A nanobody against an Actinomycetota molybdopterin-binding protein

A glutamate near the middle of a short, acidic helix marks this site on the target, a molybdopterin-binding protein from Actinomycetota (possibly one domain of it). The helix leads into a loop, with strands alongside. All structures and binding outcomes here are predictions, with no experimental measurements behind them.

Target sequence: MERDLTIGEAAKALGVSADTLRRWDRDGRLRTVRDGRNRRRVPPDEVERLSTRPRRHETGTPLSARNSFPGVVRSVEVDGVMALVEIEAGPFLVTAAVTRDSVEEMGLAPGKPATARVKATSVMIEEGGRTG

Starting nanobody: QVQLVETGGGLVQAGGSLRLSCAASGSTSSILTMGWFRQAPGKEREFVATITVRYGNTYYADSVKGRFTISRDNGKNMVYLQMHSLKPEDTAIYYCAAFAPLPSRSRITEYYWGQGTQVTVSS

In silico complex, binder last:
């Protein structure tokens, strides 16, 4: 972008609402300039700076909820007091080991919407291998 | 070993109401969850609502929340789907379902299905 943007144009470029950008400006988190009619403008280099920065989670999102995978139950296998539940979450199939009581309480059964969650500290990272 | 029979389907005007009933018989003590699914012409069977047997908790598809109510008659093995504010897009065959371990020694839990009851909502 070669010219200063309106708040609306900048919000669209950054993938946020105009109200969000106005709040950032009020908080001193957005650099703005005024045009010849005293209208608020966002320099293109400020849009670039903000688009390359990591975004924080929205307010009220606890760390324990960051790894949430909304999906649909695919299967339930019950063995004594324990159960294995498979949840289809987009392209992924997530397996959870839960109690039988949880299955009975939550009504876990194929076709039911369910969200898999995992603590950040429990996520493991494996080095990626090259395949063709 | 679980048999399910649905009743209460029919033709209704948009905005109208229907109440579906499902009677379960056979080896009903092992049922974990009962509910309703539906299948419109040319579409896959989709989840509508469930109620858990032990705890009585209810769950609904987003498309029916606030319009449909699932309930269960304790001791009679009956489950009901009260439908209000019906729309033409609710037109489908509605299937009663019971989720239970299979009677074999397998750990597999699967649905038992009723034969279905037609609900048609005219505009």
């Amino acid at each position: 972008m070669e010219r200063d943007l309106t708040i609306g144009e900048a919000a669209k470029a950054l993938g946020v609402s105009a109200d969000t950008l106005r709040r950032w400006d009020r908080d001193g988190r957005l650099r703005t300039v005024r045009d010849g009619r005293n209208r608020r403008r966002v320099p293109p280099d400020e849009v670039e700076r903000l688009s390359t920065r990591p975004r924080r989670h929205e307010t009220g999102t606890p760390l324990s909820a960051r790894n949430s995978f909304p999906g649909v139950v695919r299967s339930v296998e019950v063995d004594g007091v324990m159960a294995l539940v498979e949840i289809e979450a987009g392209p992924f199939l997530v397996t959870a080991a839960v109690t039988r009581d949880s299955v009975e309480e939550m009504g876990l059964a194929p076709g039911k919407p369910a969200t898999a969650r995992v603590k950040a500290t429990s996520v493991m990272i494996e080095e990626g291998g090259r395949t063709g | 070993q679980v048999q399910l029979v649905e009743t209460g389907g029919g033709l209704v005007q948009a905005g109208g109401s229907l109440r579906l009933s499902c009677a379960a018989s056979g080896s009903t003590s092992s049922i974990l969850t009962m509910g309703w699914f539906r299948q419109a012409p040319g579409k896959e069977r989709e989840f509508v609502a469930t109620i858990t047997v032990r705890y009585g908790n209810t769950y609904y598809a987003d498309s029916v929340k606030g319009r449909f109510t699932i309930s269960r008659d304790n001791g009679k093995n009956m489950v009901y789907l009260q439908m209000h504010s019906l729309k033409p897009e609710d037109t489908a065959i509605y299937y009663c379902a019971a989720f239970a371990p299979l009677p074999s020694r397998s750990r597999i839990t699967e649905y038992y299905w009723g034969q279905g009851t037609q609900v048609t909502v005219s505009s």

Numbering is sequential along each chain, not an antibody scheme. The target's helix carries D101, that glutamate E104, E105 and M106. Its loop spans G107 to P110, and its strands carry V76 to D79 and G111 to P113. Every mutation is in the nanobody, and each mutant is compared with the template, the best design so far. The first template is the starting nanobody, which has no reliable modelled position on the target.

R54K+F99D is predicted to bind worse. It exchanges one positive side chain for another in CDR2 and replaces a CDR3 aromatic ring with an acid. Neither mutant nor template docks convincingly, so contacts cannot explain the difference.

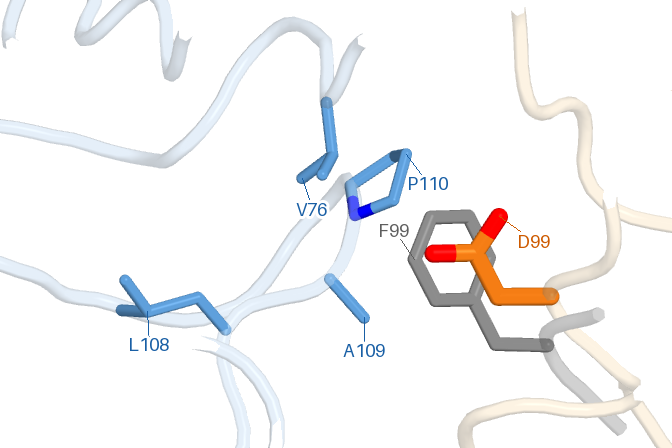
F99D near target V76, L108, A109 and P110, with the old side chain gray, the new one orange and target residues blue. Dashes in these pictures mark polar contacts in a single prediction; the text follows the consensus of the predictions, so the two can differ.

R54K+P101V is predicted to bind much better and becomes the template. A defined complex appears, in which K54 forms salt bridges with target D101 and E104, while V101 in CDR3 rests against target V78. Positive charge suits the acidic helix, and valine suits the nonpolar strand residue. R54K gave no such complex alongside F99D, but neither mutation is tested alone, so the credit stays with the pair.

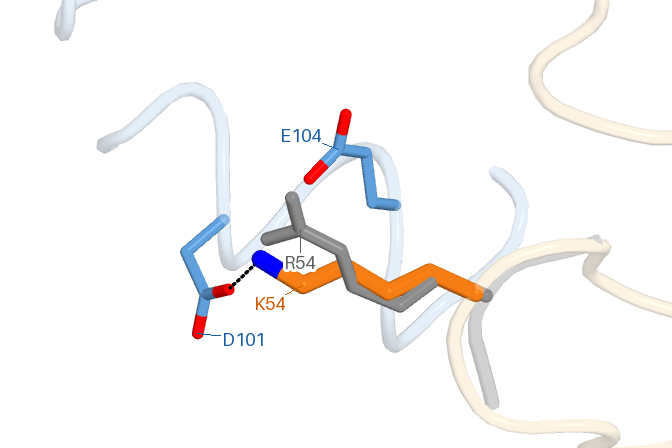
R54K beside target D101 and E104.

L32K is computed to be strongly unfavorable. In CDR1, L32 lies against target E104, and with lysine there the complex is no longer reliably placed. A positive charge near a glutamate sounds attractive, but this position probably needs leucine's nonpolar bulk against the glutamate's carbon atoms.

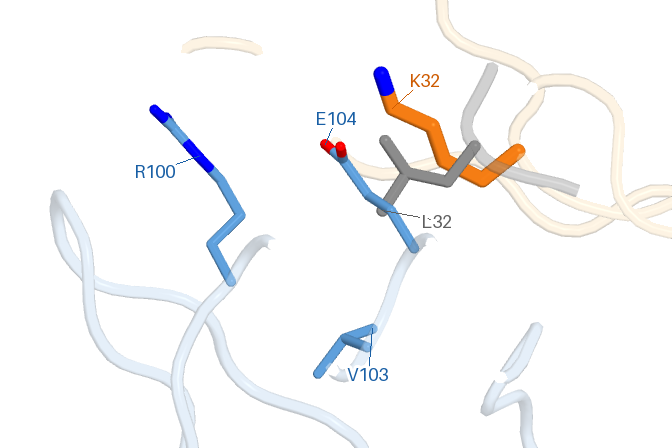
L32K near target R100, V103 and E104.

For K54G+Y111L, predicted binding is much weaker, and again no clear docking remains. Glycine cannot make the salt bridges of K54. Leucine replaces a CDR3 tyrosine that touches target A109 and P110 and hydrogen-bonds to the P110 backbone. Losing the charge pairs is a plausible cause, although both ends of the interface change together.

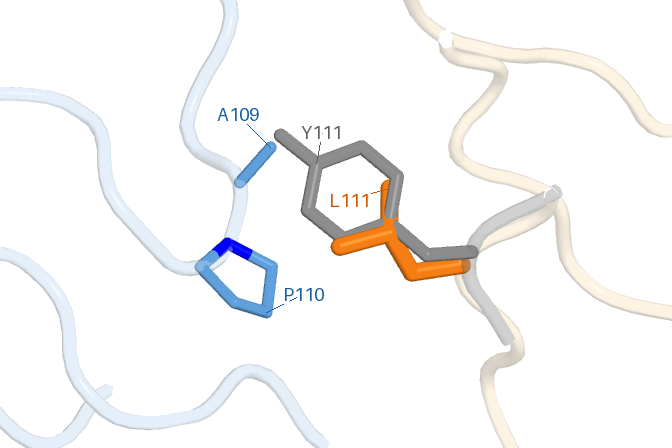
Y111L beside target A109 and P110.

M34L is predicted to bind better and joins the template. Neither side chain at this CDR1 position makes a lasting contact with the target, so contacts do not explain the gain. Leucine may support the loop from within the nanobody.

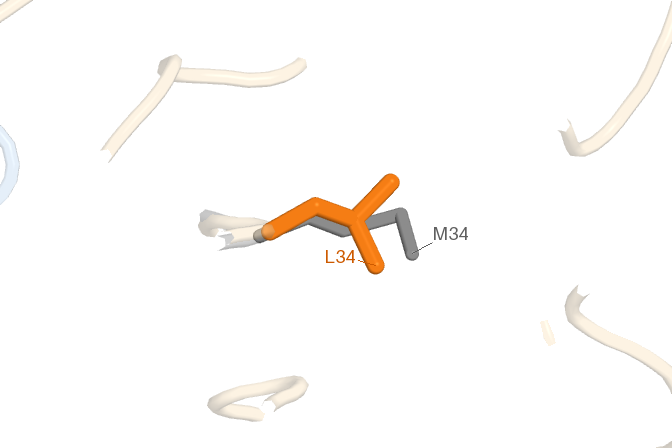
M34L, with no target residue close enough to be drawn.

With Y59F+Y111K, predicted binding is much weaker. In CDR2, F59 still lies against target M106 and K112, but lacks the hydroxyl for tyrosine's hydrogen bond to the target E105 backbone. K111 still touches target P110 but loses its backbone hydrogen bond, and brings a charge to a nonpolar loop. Elsewhere, binder R107 and T109 gain backbone hydrogen bonds to target V78 and V76, while T33 leaves target G107 and F99 leaves target V76. New hydrogen bonds alone do not guarantee a better prediction.

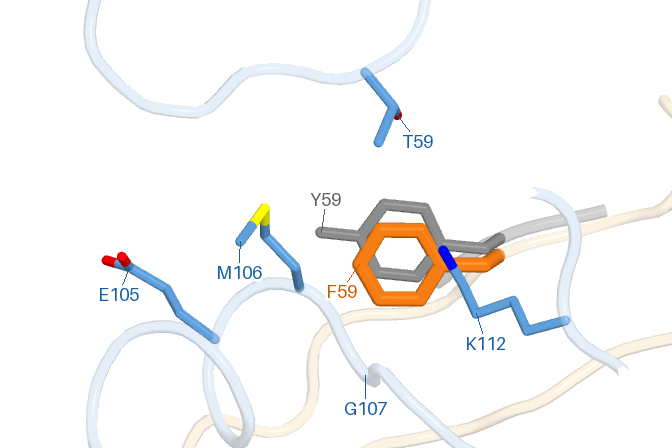
Y59F among target T59, E105, M106, G107 and K112.

T33Y+Y59D is computed to be strongly unfavorable, leaving no dependable model of the complex. The small T33 in CDR1 sits against target G107, where a tyrosine may not fit. Aspartate at 59 also removes the ring that meets target M106 and K112, along with the hydroxyl that reaches the target E105 backbone.

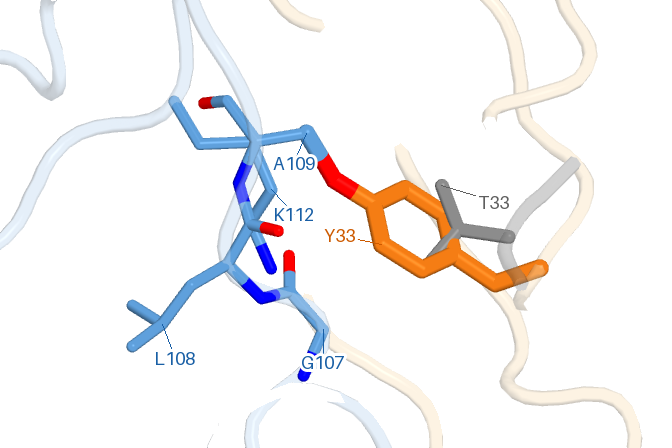
T33Y near target G107, L108, A109 and K112.

Y55F+Y59D is predicted to bind worse. In CDR2, F55 stays against target E104 and E105 but loses tyrosine's contact and hydrogen bond with target D101. D59 forms a salt bridge with target K112 but gives up target M106 and the E105 backbone. Binder T50 and T52 gain hydrogen bonds, while K54 loses its bridge to target E104 and T33 leaves target G107. The new charge pair apparently cannot repay these losses. Since Y59D permits docking here, T33Y is the likelier reason it vanished in the previous mutant.

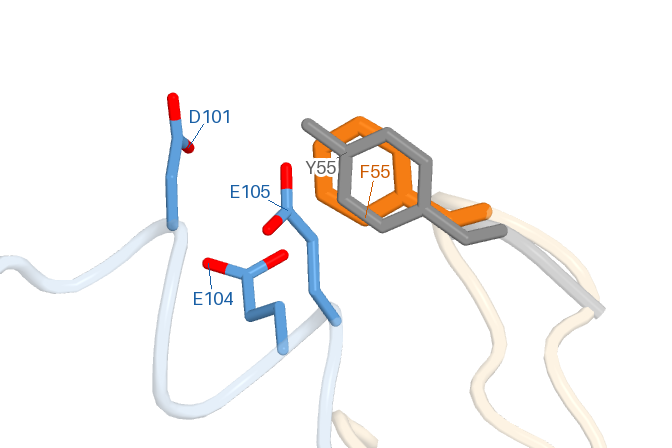
Y55F beside target D101, E104 and E105.

Predicted binding is much weaker for L32N+T52D, which has no settled position on the target. L32 and the CDR2 residue T52 both lie against target E104. Asparagine makes one contact polar, and aspartate puts a negative charge beside the glutamate. Either could be responsible, and the result agrees with L32K in suggesting that position 32 should stay nonpolar.

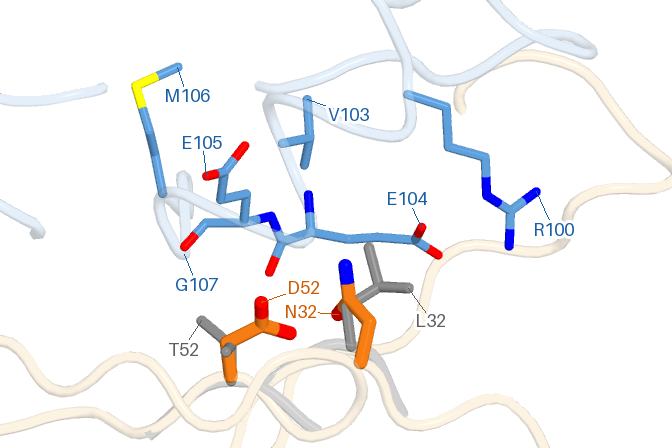
T52D and L32N laid onto the earlier design's pose, near target R100, V103, E104, E105, M106 and G107.

S30N+Y111M is predicted to bind better, and both mutations enter the template. Position 30 in CDR1 has no persistent target contact before or after. M111 keeps the contact with target P110 without tyrosine's backbone hydrogen bond, so that bond appears dispensable. Flexible, uncharged methionine may suit the proline ring, but the contacts show no obvious gain and the two mutations are not separated.

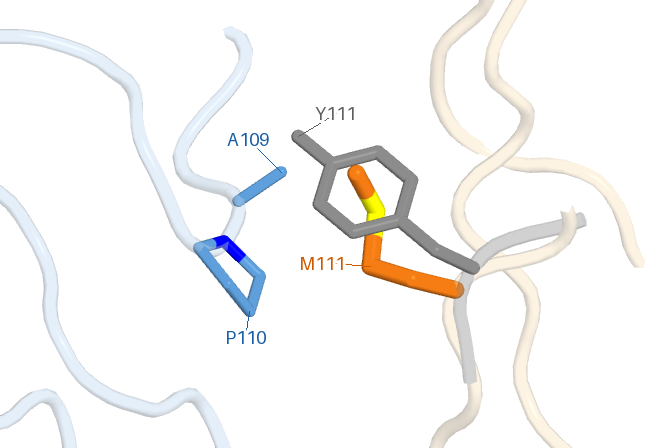
Y111M beside target A109 and P110.

Y55V+F99Y is computed to be strongly unfavorable. Y55 spans target D101, E104 and E105 and hydrogen-bonds to D101, whereas valine only grazes E105. Y99 keeps phenylalanine's contacts with target V76, A109 and P110 and adds a hydrogen bond to the V76 backbone. Meanwhile, K54 no longer lies against target E104, and V101 leaves target V78. The lost ring at 55 is the more likely culprit, since position 99 retains its partners.

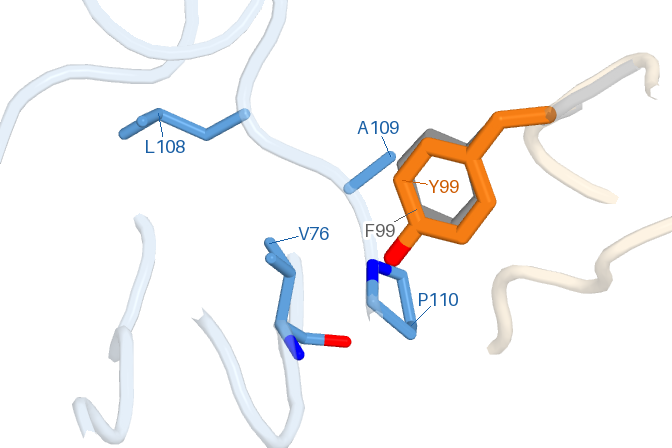
F99Y near target V76, L108, A109 and P110, with the old binder laid onto the new pose.

T52H+N57H is predicted to bind much worse, with no trustworthy docking. In the template, T52 touches target E104 and its CDR2 neighbor N57 hydrogen-bonds to the target E105 backbone. Two histidine rings may crowd a loop that sits this close to the helix.

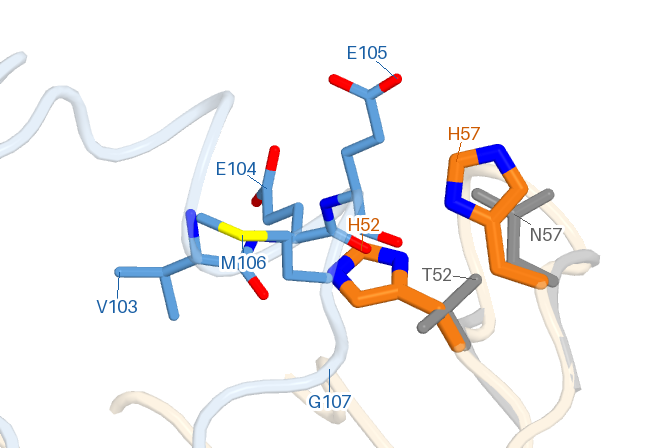
T52H and N57H laid onto the earlier design's pose, near target V103, E104, E105, M106 and G107.

N57K+T109N leaves predicted binding about the same, and the template stays. K57 trades the backbone hydrogen bond for a salt bridge with target E105, a natural partner for lysine. In CDR3, T109 hydrogen-bonds to the target V76 backbone and touches target V78, while asparagine touches target E77 instead. Both mutations could be neutral, or a gain could be hiding a loss.

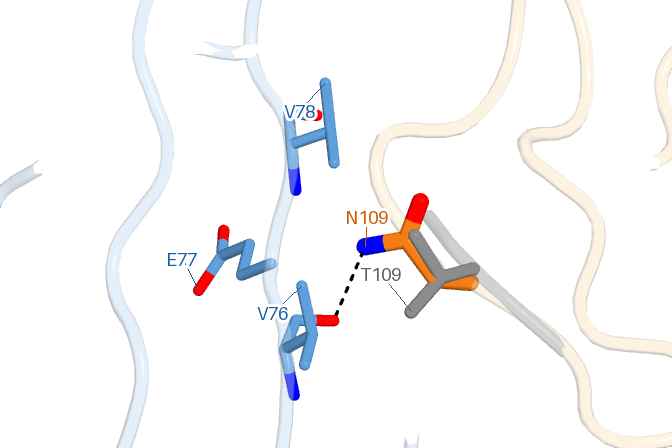
T109N beside target V76, E77 and V78.

For K54H+I108H, predicted binding is much weaker and the docking becomes uncertain. Histidine is shorter than lysine and mostly uncharged, making it a poor partner for target D101 and E104. I108 in CDR3 has no regular target contact, which points toward position 54, as K54G did, though an effect on the shape of CDR3 remains possible.

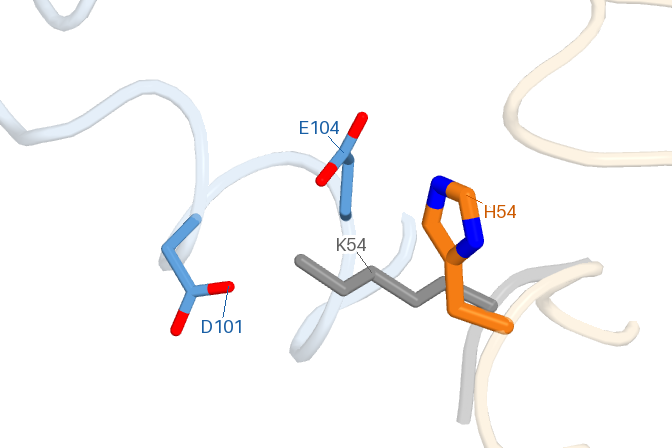
K54H laid onto the earlier design's pose, beside target D101 and E104.

T109H is predicted to bind worse. Like asparagine, histidine shifts to target E77, losing the hydrogen bond to the target V76 backbone and the contact with V78. This single mutation suggests that compact threonine fits the strand better, and that K57 may have offset a similar cost from T109N.

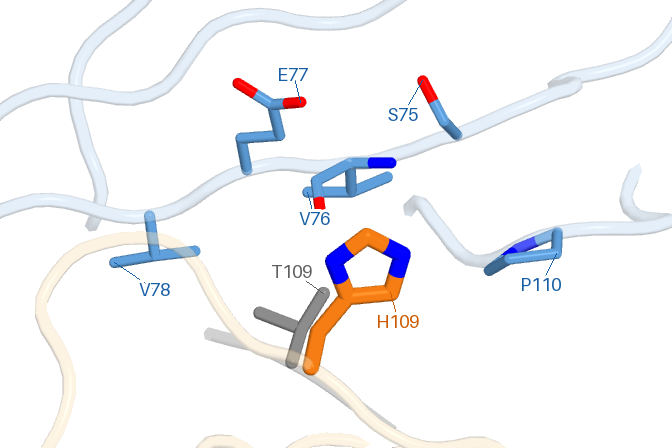
T109H near target S75, V76, E77, V78 and P110.

G56D+F99H is computed to be roughly neutral and is not carried forward. Position 56 in CDR2 makes no sustained target contact either way. H99 preserves the contacts with target V76, A109 and P110 and adds a hydrogen bond to the target L108 backbone, while T109 also comes to rest against target V76. A more polar ring seems tolerated here, with no net benefit for the pair.

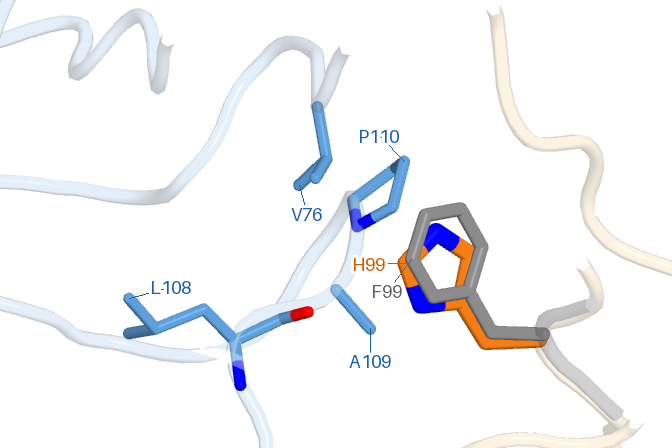
F99H near target V76, L108, A109 and P110.

The best design overall is S30N+M34L+R54K+P101V+Y111M. It is predicted to bind much better than the starting nanobody, and its modelled interface is moderately confident.

Final nanobody: QVQLVETGGGLVQAGGSLRLSCAASGSTSNILTLGWFRQAPGKEREFVATITVKYGNTYYADSVKGRFTISRDNGKNMVYLQMHSLKPEDTAIYYCAAFAVLPSRSRITEMYWGQGTQVTVSS

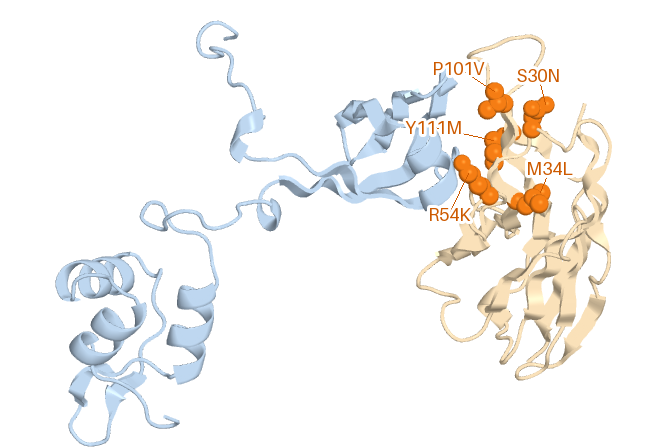
The final complex, with the target pale blue, the binder pale orange and side chains that differ from the start as orange spheres.

Against the target's acidic helix, the predictions favor lysine at binder position 54 to bridge D101 and E104, and tyrosine at 55 to cover the helix and hydrogen-bond to D101. Nonpolar L32 and small T52 flank target E104. Binder N57 and Y59 reach the target E105 backbone, with lysine a possible alternative at 57, and the Y59 ring meets target M106 and K112.

Along the target's strand and loop, the predictions favor a ring at binder position 99 against V76, A109 and P110, valine at 101 against V78, threonine at 109 beside V76 and V78, and methionine at 111 against P110. Binder R107 adds a backbone hydrogen bond to target V78 and a salt bridge to D79, while framework F37, F47 and T50 cover target G111 to P113. Leucine is favored at 34, away from the interface.

The predictions argue against lysine at binder position 32 and histidine at 109. On the less direct evidence of paired mutations, they also discourage losing the charge at 54, replacing the tyrosines at 55 or 59, adding bulk at 33 or 52, and placing an acid at 52.